The starting design was an 84-residue minibinder set against a MerR-family transcriptional regulator from Actinomycetes, which it met with its second and third helices and the loop between them. The structures described here were modeled, and every effect on binding is a prediction drawn from them, not a measurement.

Target sequence: MPSATLNSDIDVRVKGEGGRVRIGEVARLSGLSVRQVRYYTDTGLLAADRLPNGYRDYAAGSAGRARRIHALFAVGLRLSDVRRLTPCIARDSTAMCPSARRALERQVEDLQRRIDRLKEAQEVILDRLEAR

Starting binder: ESFESALEKLLSGFYEKLKEFFKEFDPNDPNFDEQLDDFADDYFDEFQKERGDLDDMHDLLMAFDALIKEIQENPEEYKELLLN

A model of the two together, with the target as the first chain:
């Protein structure tokens, strides 16, 4: 026990900064569902190691990364957009990387075009209702 | 395929299986929430495998998760709606 305990303590201290966790703990720490974390893992957005027993093992920072991935989807980015931002997501930085900024700027423009189209459709309907 | 069409297929397929789920599982079982989560996980996994990496799959997942939470909060209401 002394040797194993000492190695365990050292491993825990090193792993404590990048320790490994299971999918349920990632979900709990991120405030996301297990289904969401699994989706991010299966699509390659969130890195995980596959254990011999088939379970997934995640680095300690994975809850933070999962939250960042979720935030990108929440503003309407699509899987193809978020995939291109994977290196940016992995950096564990609060600074917005240039590629993320560009993706968000494109998203704002796309949302504006959709708003304009919906307004045009609304106007067509109103014109028809007023016409006799 | 439009988001609305994919969502309709996701939900209609789920409701059909959910009817059978309610015939086998009791909303008053202390394990009901876990039983429903496991059922829902299996269903969505199969749906995702059939459809692949759709650009809108995350939005479908969010809608599905919201439904599962609502069922867990009102299980007798959903049982009554689906079986009656």
């Amino acid at each position: 026990m002394p040797s194993a305990t000492l190695n365990s303590d050292i491993d825990v201290r090193v792993k404590g900064e990048g320790g490994r966790v299971r999918i349920g703990e990632v979900a709990r720490l991120s405030g996301l569902s297990v289904r969401q974390v699994r989706y991010y893992t299966d699509t390659g957005l969130l890195a995980a190691d596959r254990l011999p027993n088939g379970y997934r093992d995640y680095a300690a920072g994975s809850a933070g990364r999962a939250r960042r991935i979720h935030a990108l989807f929440a503003v309407g980015l699509r899987l193809s957009d978020v995939r291109r931002l994977t290196p940016c997501i992995a950096r564990d930085s609060t600074a917005m990387c240039p590629s993320a900024r560009r993706a968000l700027e494109r998203q704002v423009e796309d949302l504006q075009r959709r708003i304009d189209r919906l307004k045009e459709a609304q106007e067509v309907i109103l014109d028809r209702l007023e016409a006799r | 395929e439009s988001f609305e069409s994919a969502l309709e297929k996701l939900l209609s397929g789920f409701y059909e299986k959910l009817k059978e789920f309610f015939k086998e599982f009791d909303p008053n079982d202390p394990n009901f929430d876990e039983q429903l989560d496991d059922f829902a996980d299996d269903y969505f996994d199969e749906f995702q495998k059939e459809r692949g990496d759709l650009d809108d799959m995350h939005d479908l997942l969010m809608a599905f998760d919201a439904l599962i939470k609502e069922i867990q909060e009102n299980p007798e209401e959903y049982k009554e709606l689906l079986l009656n």

Binder residues D37, D41 and D65 formed salt bridges with target R35. Binder Q48, M57, H58 and L61 gathered around target Y39, while D53 and D55 in the loop reached the target's stretch from R78 to R83. Each variant was built on, and compared with, the best design so far, called the reference.

The first variant combined D41N in helix 2 with M57S in helix 3. D41 had paired with target R35, and M57 had rested against target Y39. With these swaps, affinity was predicted to rise, and the variant became the reference. N41 kept contact with R35 without the salt bridge, S57 hydrogen-bonded to Y39, and binder D55 and H58 gained backbone hydrogen bonds to the target. The smaller serine may have let this region settle closer, though neither swap was tested alone.

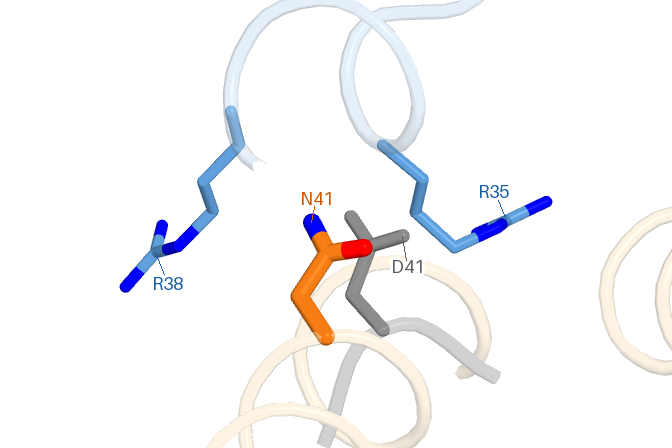
D41N beside target R35 and R38, with the old side chain gray, the new one orange and the target's residues blue. The close-ups each come from a single predicted structure, whose polar contacts are dashed; the description keeps to bonds found in a majority of the models.

Next came A6I, Q48F, D53Q and A63Q. Q48 had touched target Y39, and D53 had met target L79 and formed a salt bridge with R83; neither alanine had a lasting contact. The set improved predicted affinity and was carried forward as the reference. Of the new residues only Q53 held the target, at L79, and binder N41 slipped off target R35. The contacts do not explain the gain.

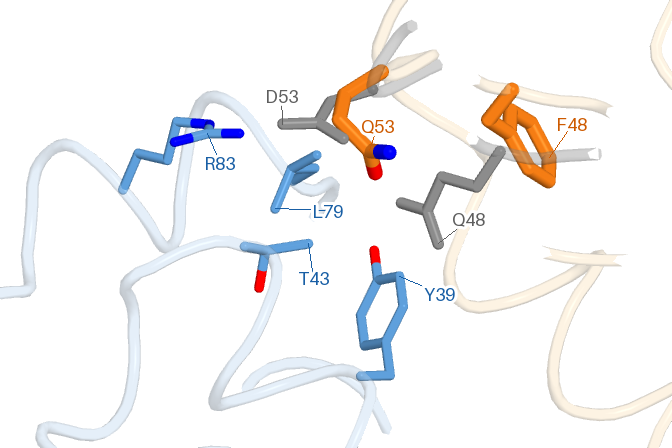
D53Q and Q48F with target Y39, T43, L79 and R83.

Another variant carried D45N, D56N, L61I and K69R. D45 had paired with target R38 while lying near the like-charged D42, and L61 had nestled among target R35, Q36 and Y39. D56 and K69 had only brushed target R78 and S33, respectively. The binder showed a loss in computed affinity, so the reference stood. I61 kept leucine's partners, but N45 gave up the salt bridge and binder S57 lost its hydrogen bond to Y39. Those losses may have outweighed any relief of charge repulsion.

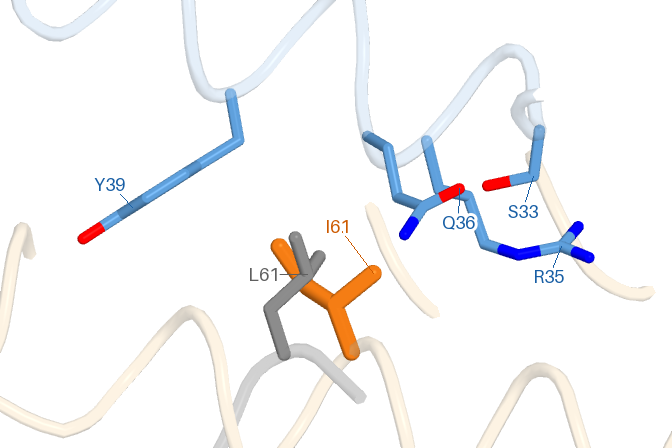
L61I with target S33, R35, Q36 and Y39.

Q53A, D55E, H58S and I68L were then combined. Q53 had touched target L79, and I68 target R35. D55 had paired with target R78 and hydrogen-bonded to L79 and S80, while H58 had lain against target Y39, Y40 and F73, hydrogen-bonding to Y40. Modeled binding was severely impaired, and the variant was dropped. It could not be placed reliably on the target, plausibly because two well-connected residues changed at once.

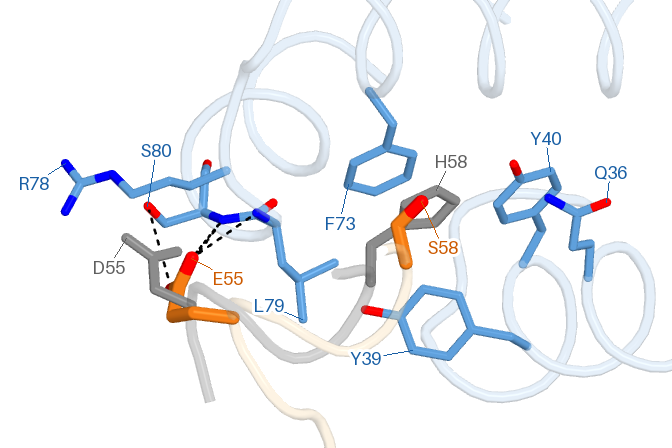
D55E and H58S with target Y39, Y40, F73 and R78 to S80.

The pair D37A and S57F replaced a salt-bridge partner of target R35 and the serine bonded to target Y39. The predicted grip was far looser than the reference's, and no dependable bound arrangement emerged. Alanine has no charge to offer arginine, and phenylalanine is bulky and lacks a hydroxyl, so either could have been responsible.

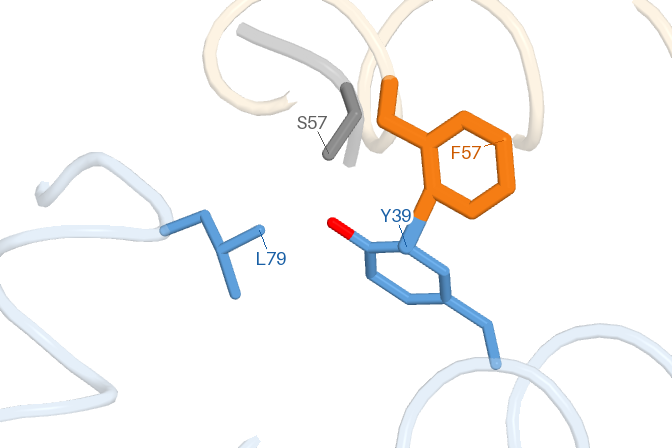
S57F with target Y39 and L79.

S57M and L61M put methionine in place of that same serine and of the leucine lying among target R35, Q36 and Y39. This variant was expected to bind much more weakly and was set aside. Both methionines kept their predecessors' neighbors, but the hydrogen bonds from binder S57 and H58 to Y39 disappeared. This reversed part of the first variant's gains, consistent with a preference for serine at 57.

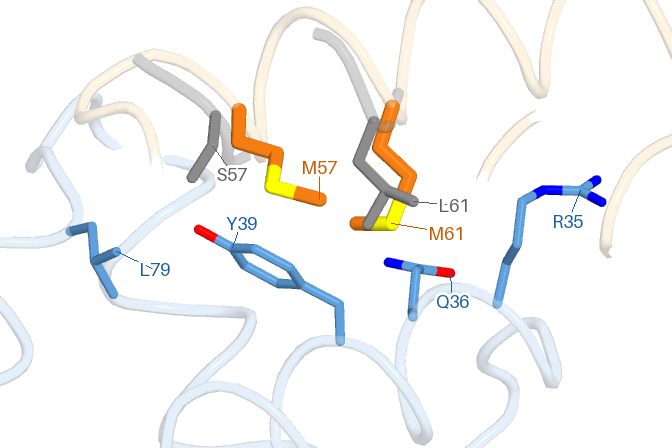
L61M and S57M with target R35, Q36, Y39 and L79.

L61N changed the leucine again, this time alongside D65E, where the aspartate had hydrogen-bonded to target S33 and paired with R35. With both swaps, computed affinity fell steeply, and the reference was retained. N61 touched only target Y39, and E65 kept the bond to S33 but lost the salt bridge. Polar asparagine probably filled the leucine's space poorly, while glutamate's extra carbon may have misplaced the charge.

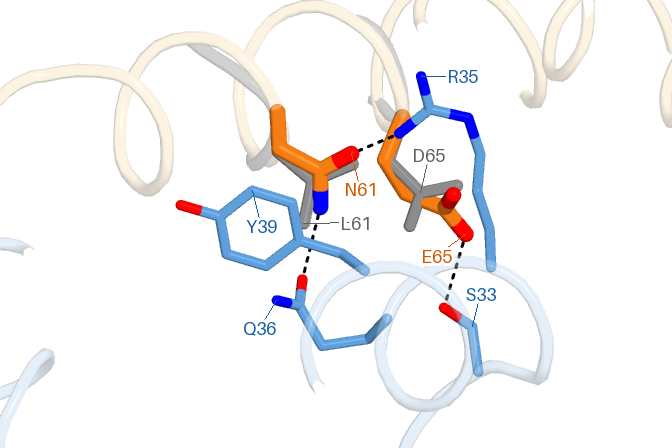
L61N and D65E with target S33, R35, Q36 and Y39.

D56E, H58Y, L61W and I68Y enlarged four side chains. D56 had grazed target R78, H58 had sat against target Y39, Y40 and F73, and L61 and I68 had both touched target R35. The combination greatly weakened predicted affinity and was not kept. The aromatic residues preserved the old contacts and E56 gained a salt bridge with R78, yet binder S57 lost Y39 and binder M62 lost target Q36. The added bulk may have pushed those neighbors away.

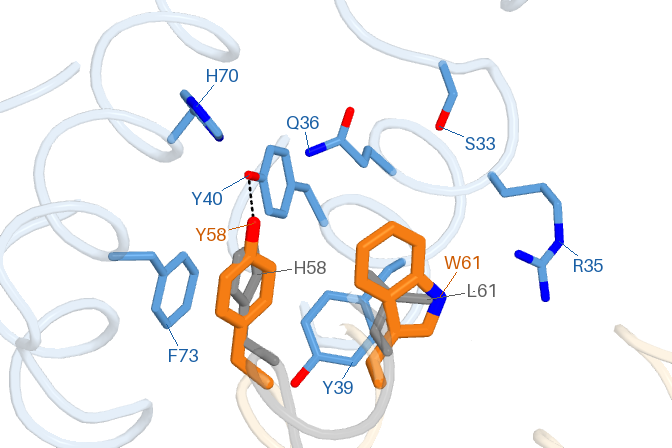
H58Y and L61W with target R35, Q36, Y39, Y40 and F73.

The following variant held A40I, L54R, H58F and I68L. Binder A40 and L54 had lightly touched target R35 and L79, respectively; I68 had leaned on R35, and H58 had hydrogen-bonded to target Y40. It showed a large loss in modeled affinity and was discarded. I40 and L68 met R35, and R54 stayed marginal. F58 kept its aromatic neighbors but could not bond to Y40, and binder D65 lost target S33. Those bonds may have mattered, although Y58 had kept the Y40 bond in a variant that also scored poorly.

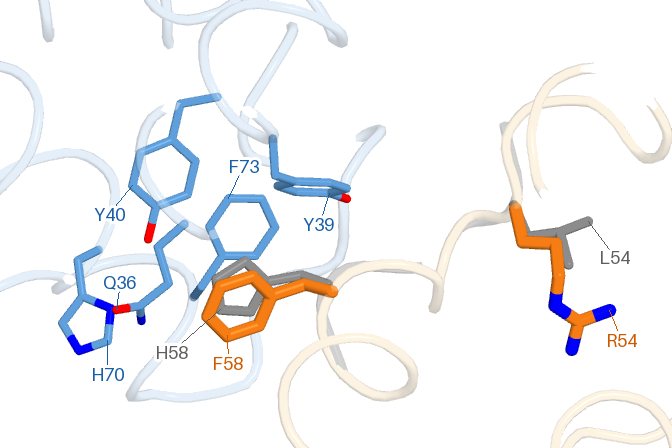
H58F and L54R with target Q36, Y39, Y40, H70 and F73.

D55E was then paired with L61D, altering both the loop's link to target R78, L79 and S80 and the leucine beside target Y39. The model indicated sharply impaired binding, with no trustworthy placement, and the reference remained. Burying a carboxylate in a leucine's place is usually costly, and the longer glutamate may not have suited the loop's hydrogen bonds.

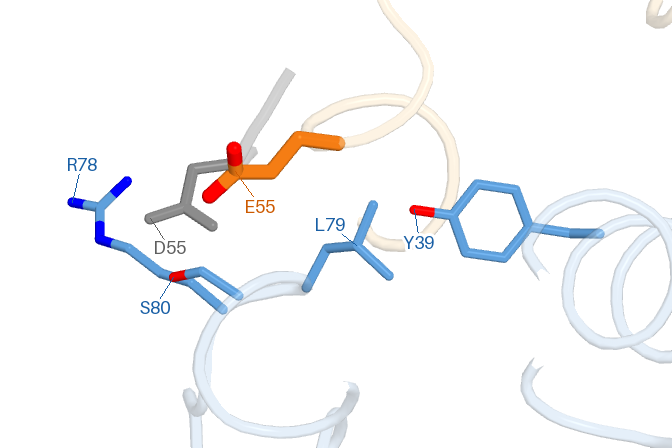
D55E with target Y39, R78, L79 and S80.

D55H and L61Y put rings at the same positions, replacing the partners of target R78 and Y39. The expected grip was much looser than the reference's. This complex also could not be modeled with confidence. Histidine lacks the negative charge that suits arginine, and tyrosine may have been too large for the leucine's site.

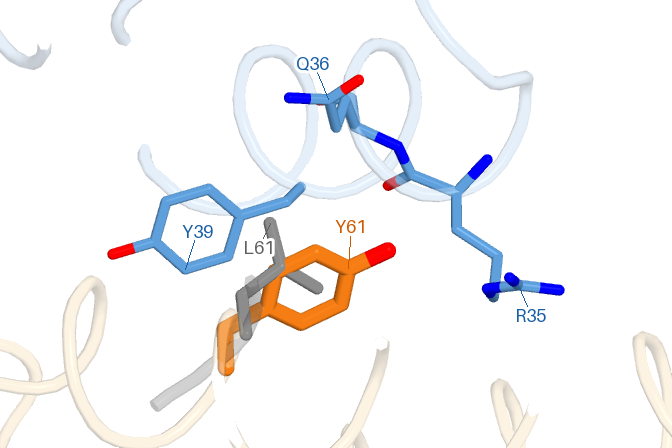
L61Y with target R35, Q36 and Y39.

D55Q and S57A exchanged the aspartate bound to target R78, L79 and S80 and the serine bonded to target Y39. The prediction was for far weaker binding, so neither was kept. Q55 retained only a hydrogen bond to the S80 backbone. A57 still touched Y39, but it and binder H58 no longer hydrogen-bonded there. Since alanine is also small, serine's hydroxyl may matter as well as its size.

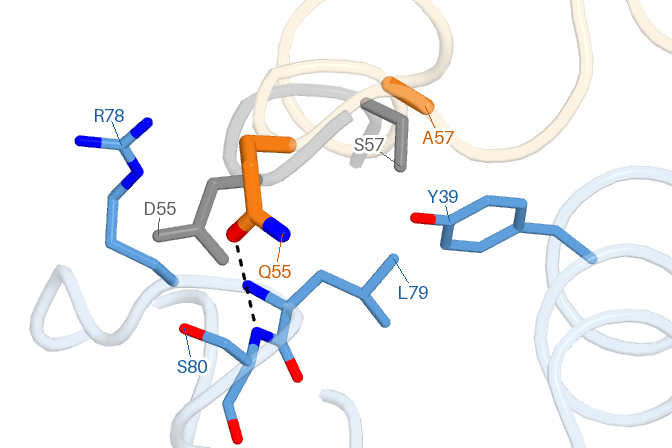
D55Q and S57A with target Y39, R78, L79 and S80.

D55L came with M62L, at a methionine that had rested on target Q36. With this pair, predicted affinity dropped heavily, and the reference was unchanged. L62 still met Q36, whereas L55 merely skimmed target R78 and made none of aspartate's polar bonds. That contrast pointed to position 55 as the likelier cause.

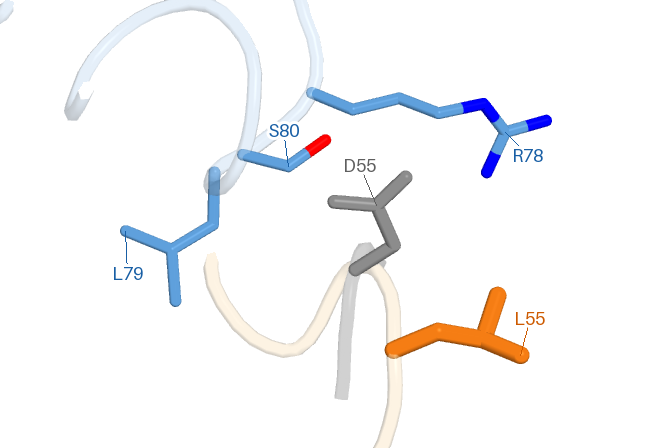
D55L with target R78, L79 and S80.

F44W in helix 2 was combined with E76H in helix 4. F44 had only grazed target Y39, and E76 had no persistent target contact. The pair improved computed affinity and became the reference. W44 lay against Y39, while H76 remained out of contact. Binder Q53 left target L79 for T43, and S57 kept only its hydrogen bond to Y39. The broader tryptophan ring probably covered the tyrosine better, though an indirect contribution from H76 cannot be excluded.

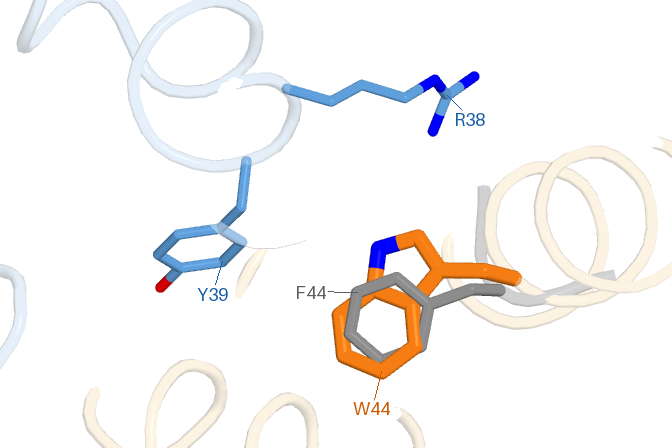
F44W with target R38 and Y39.

On this background came Q53L, S57F, D65L and I68Y. Q53 had touched target T43, S57 had bonded to target Y39, D65 had engaged target S33 and R35, and I68 had leaned on R35. The variant showed a large predicted loss in affinity and was rejected. It found no reliable position, perhaps because hydrophobic groups had replaced polar partners of the target.

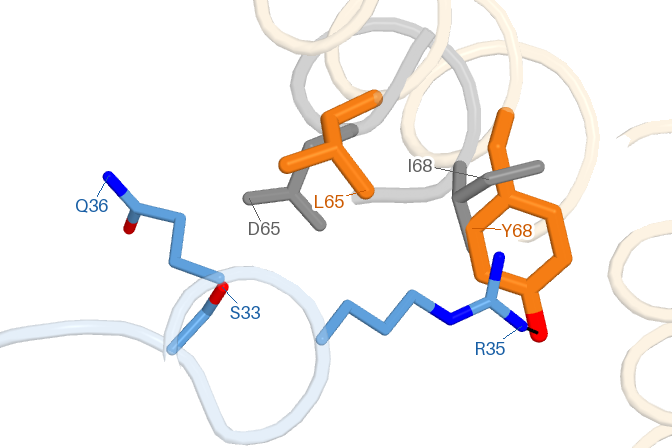
D65L and I68Y with target S33, R35 and Q36.

D37I, N41Q, D55I and K69R followed. D37 and N41 had both bonded to target R35, N41 also touching R38; D55 had held target R78 to S80, and K69 had skimmed target S33. Modeled binding was badly impaired, and the reference stood. The pose was too uncertain to read, but removing acidic partners of both R35 and R78 was a plausible cause.

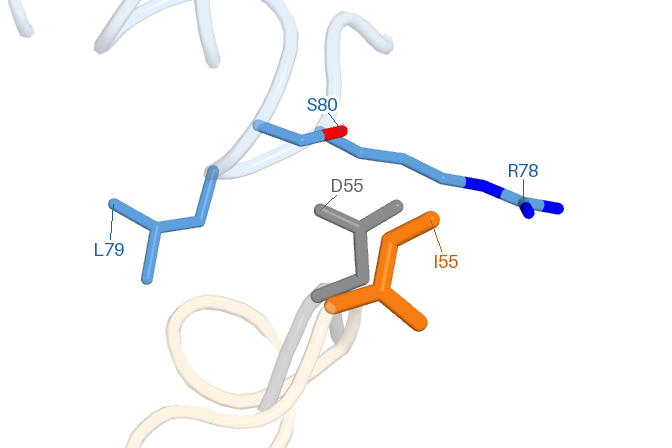
D55I with target R78, L79 and S80.

L61I and I68L exchanged leucine and isoleucine along helix 3, where L61 had met target R35, Q36 and Y39, and I68 had met R35. The predicted grip was far looser, and the swaps were not kept. I61 had the same partners, but L68 hardly reached R35. Binder W44 moved from Y39 to R35, and binder D37 and N41 each lost a contact. A change in branching alone apparently shifted the interface.

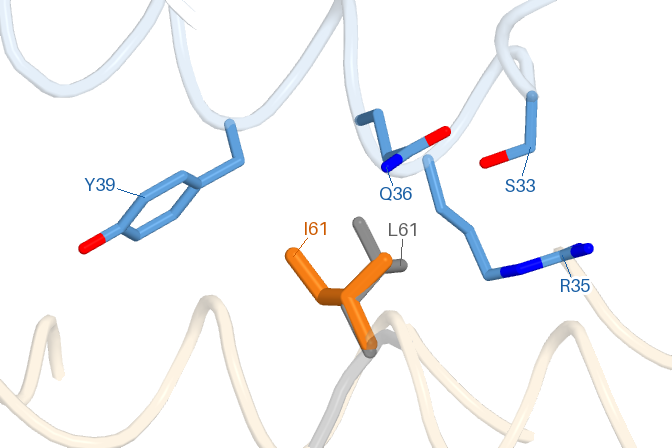
L61I with target S33, R35, Q36 and Y39, the old binder laid onto the new pose.

The best design overall was therefore the F44W and E76H variant, which also carried A6I, D41N, Q48F, D53Q, M57S and A63Q. It was predicted to bind far better than the start, with a confidently modeled interface.

Final binder: ESFESILEKLLSGFYEKLKEFFKEFDPNDPNFDEQLDDFANDYWDEFFKERGQLDDSHDLLMQFDALIKEIQENPHEYKELLLN

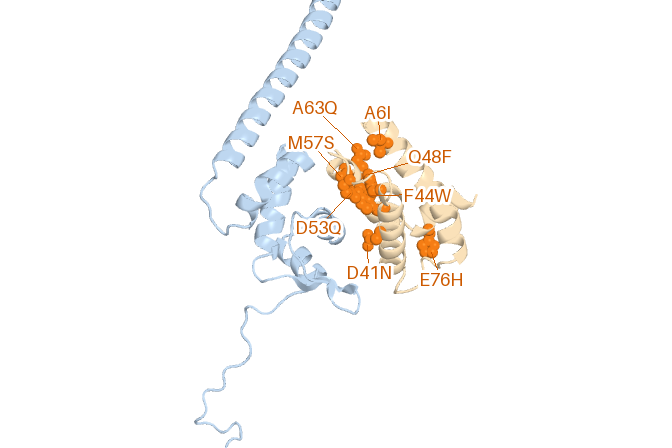
The final complex, with the target pale blue, the binder pale orange and side chains that differ from the start as orange spheres.

The predictions favor a binder that surrounds target Y39 with closely fitted side chains: tryptophan at 44, serine at 57, leucine at 61 and histidine at 58, which also reaches target Y40 and F73. Around this center they favor aspartates at 37 and 65 for target R35, supported by N41 and I68, at 45 for target R38, and at 55 for target R78, L79 and S80. Because swaps were always grouped, these preferences are inferences, best supported at 55 and 61, where every variant with a replacement fared worse. The changes to avoid are lengthening or neutralizing D55 or D65, removing the hydroxyl at 57 or adding bulk there, exchanging H58, and altering the size, polarity or branching of L61.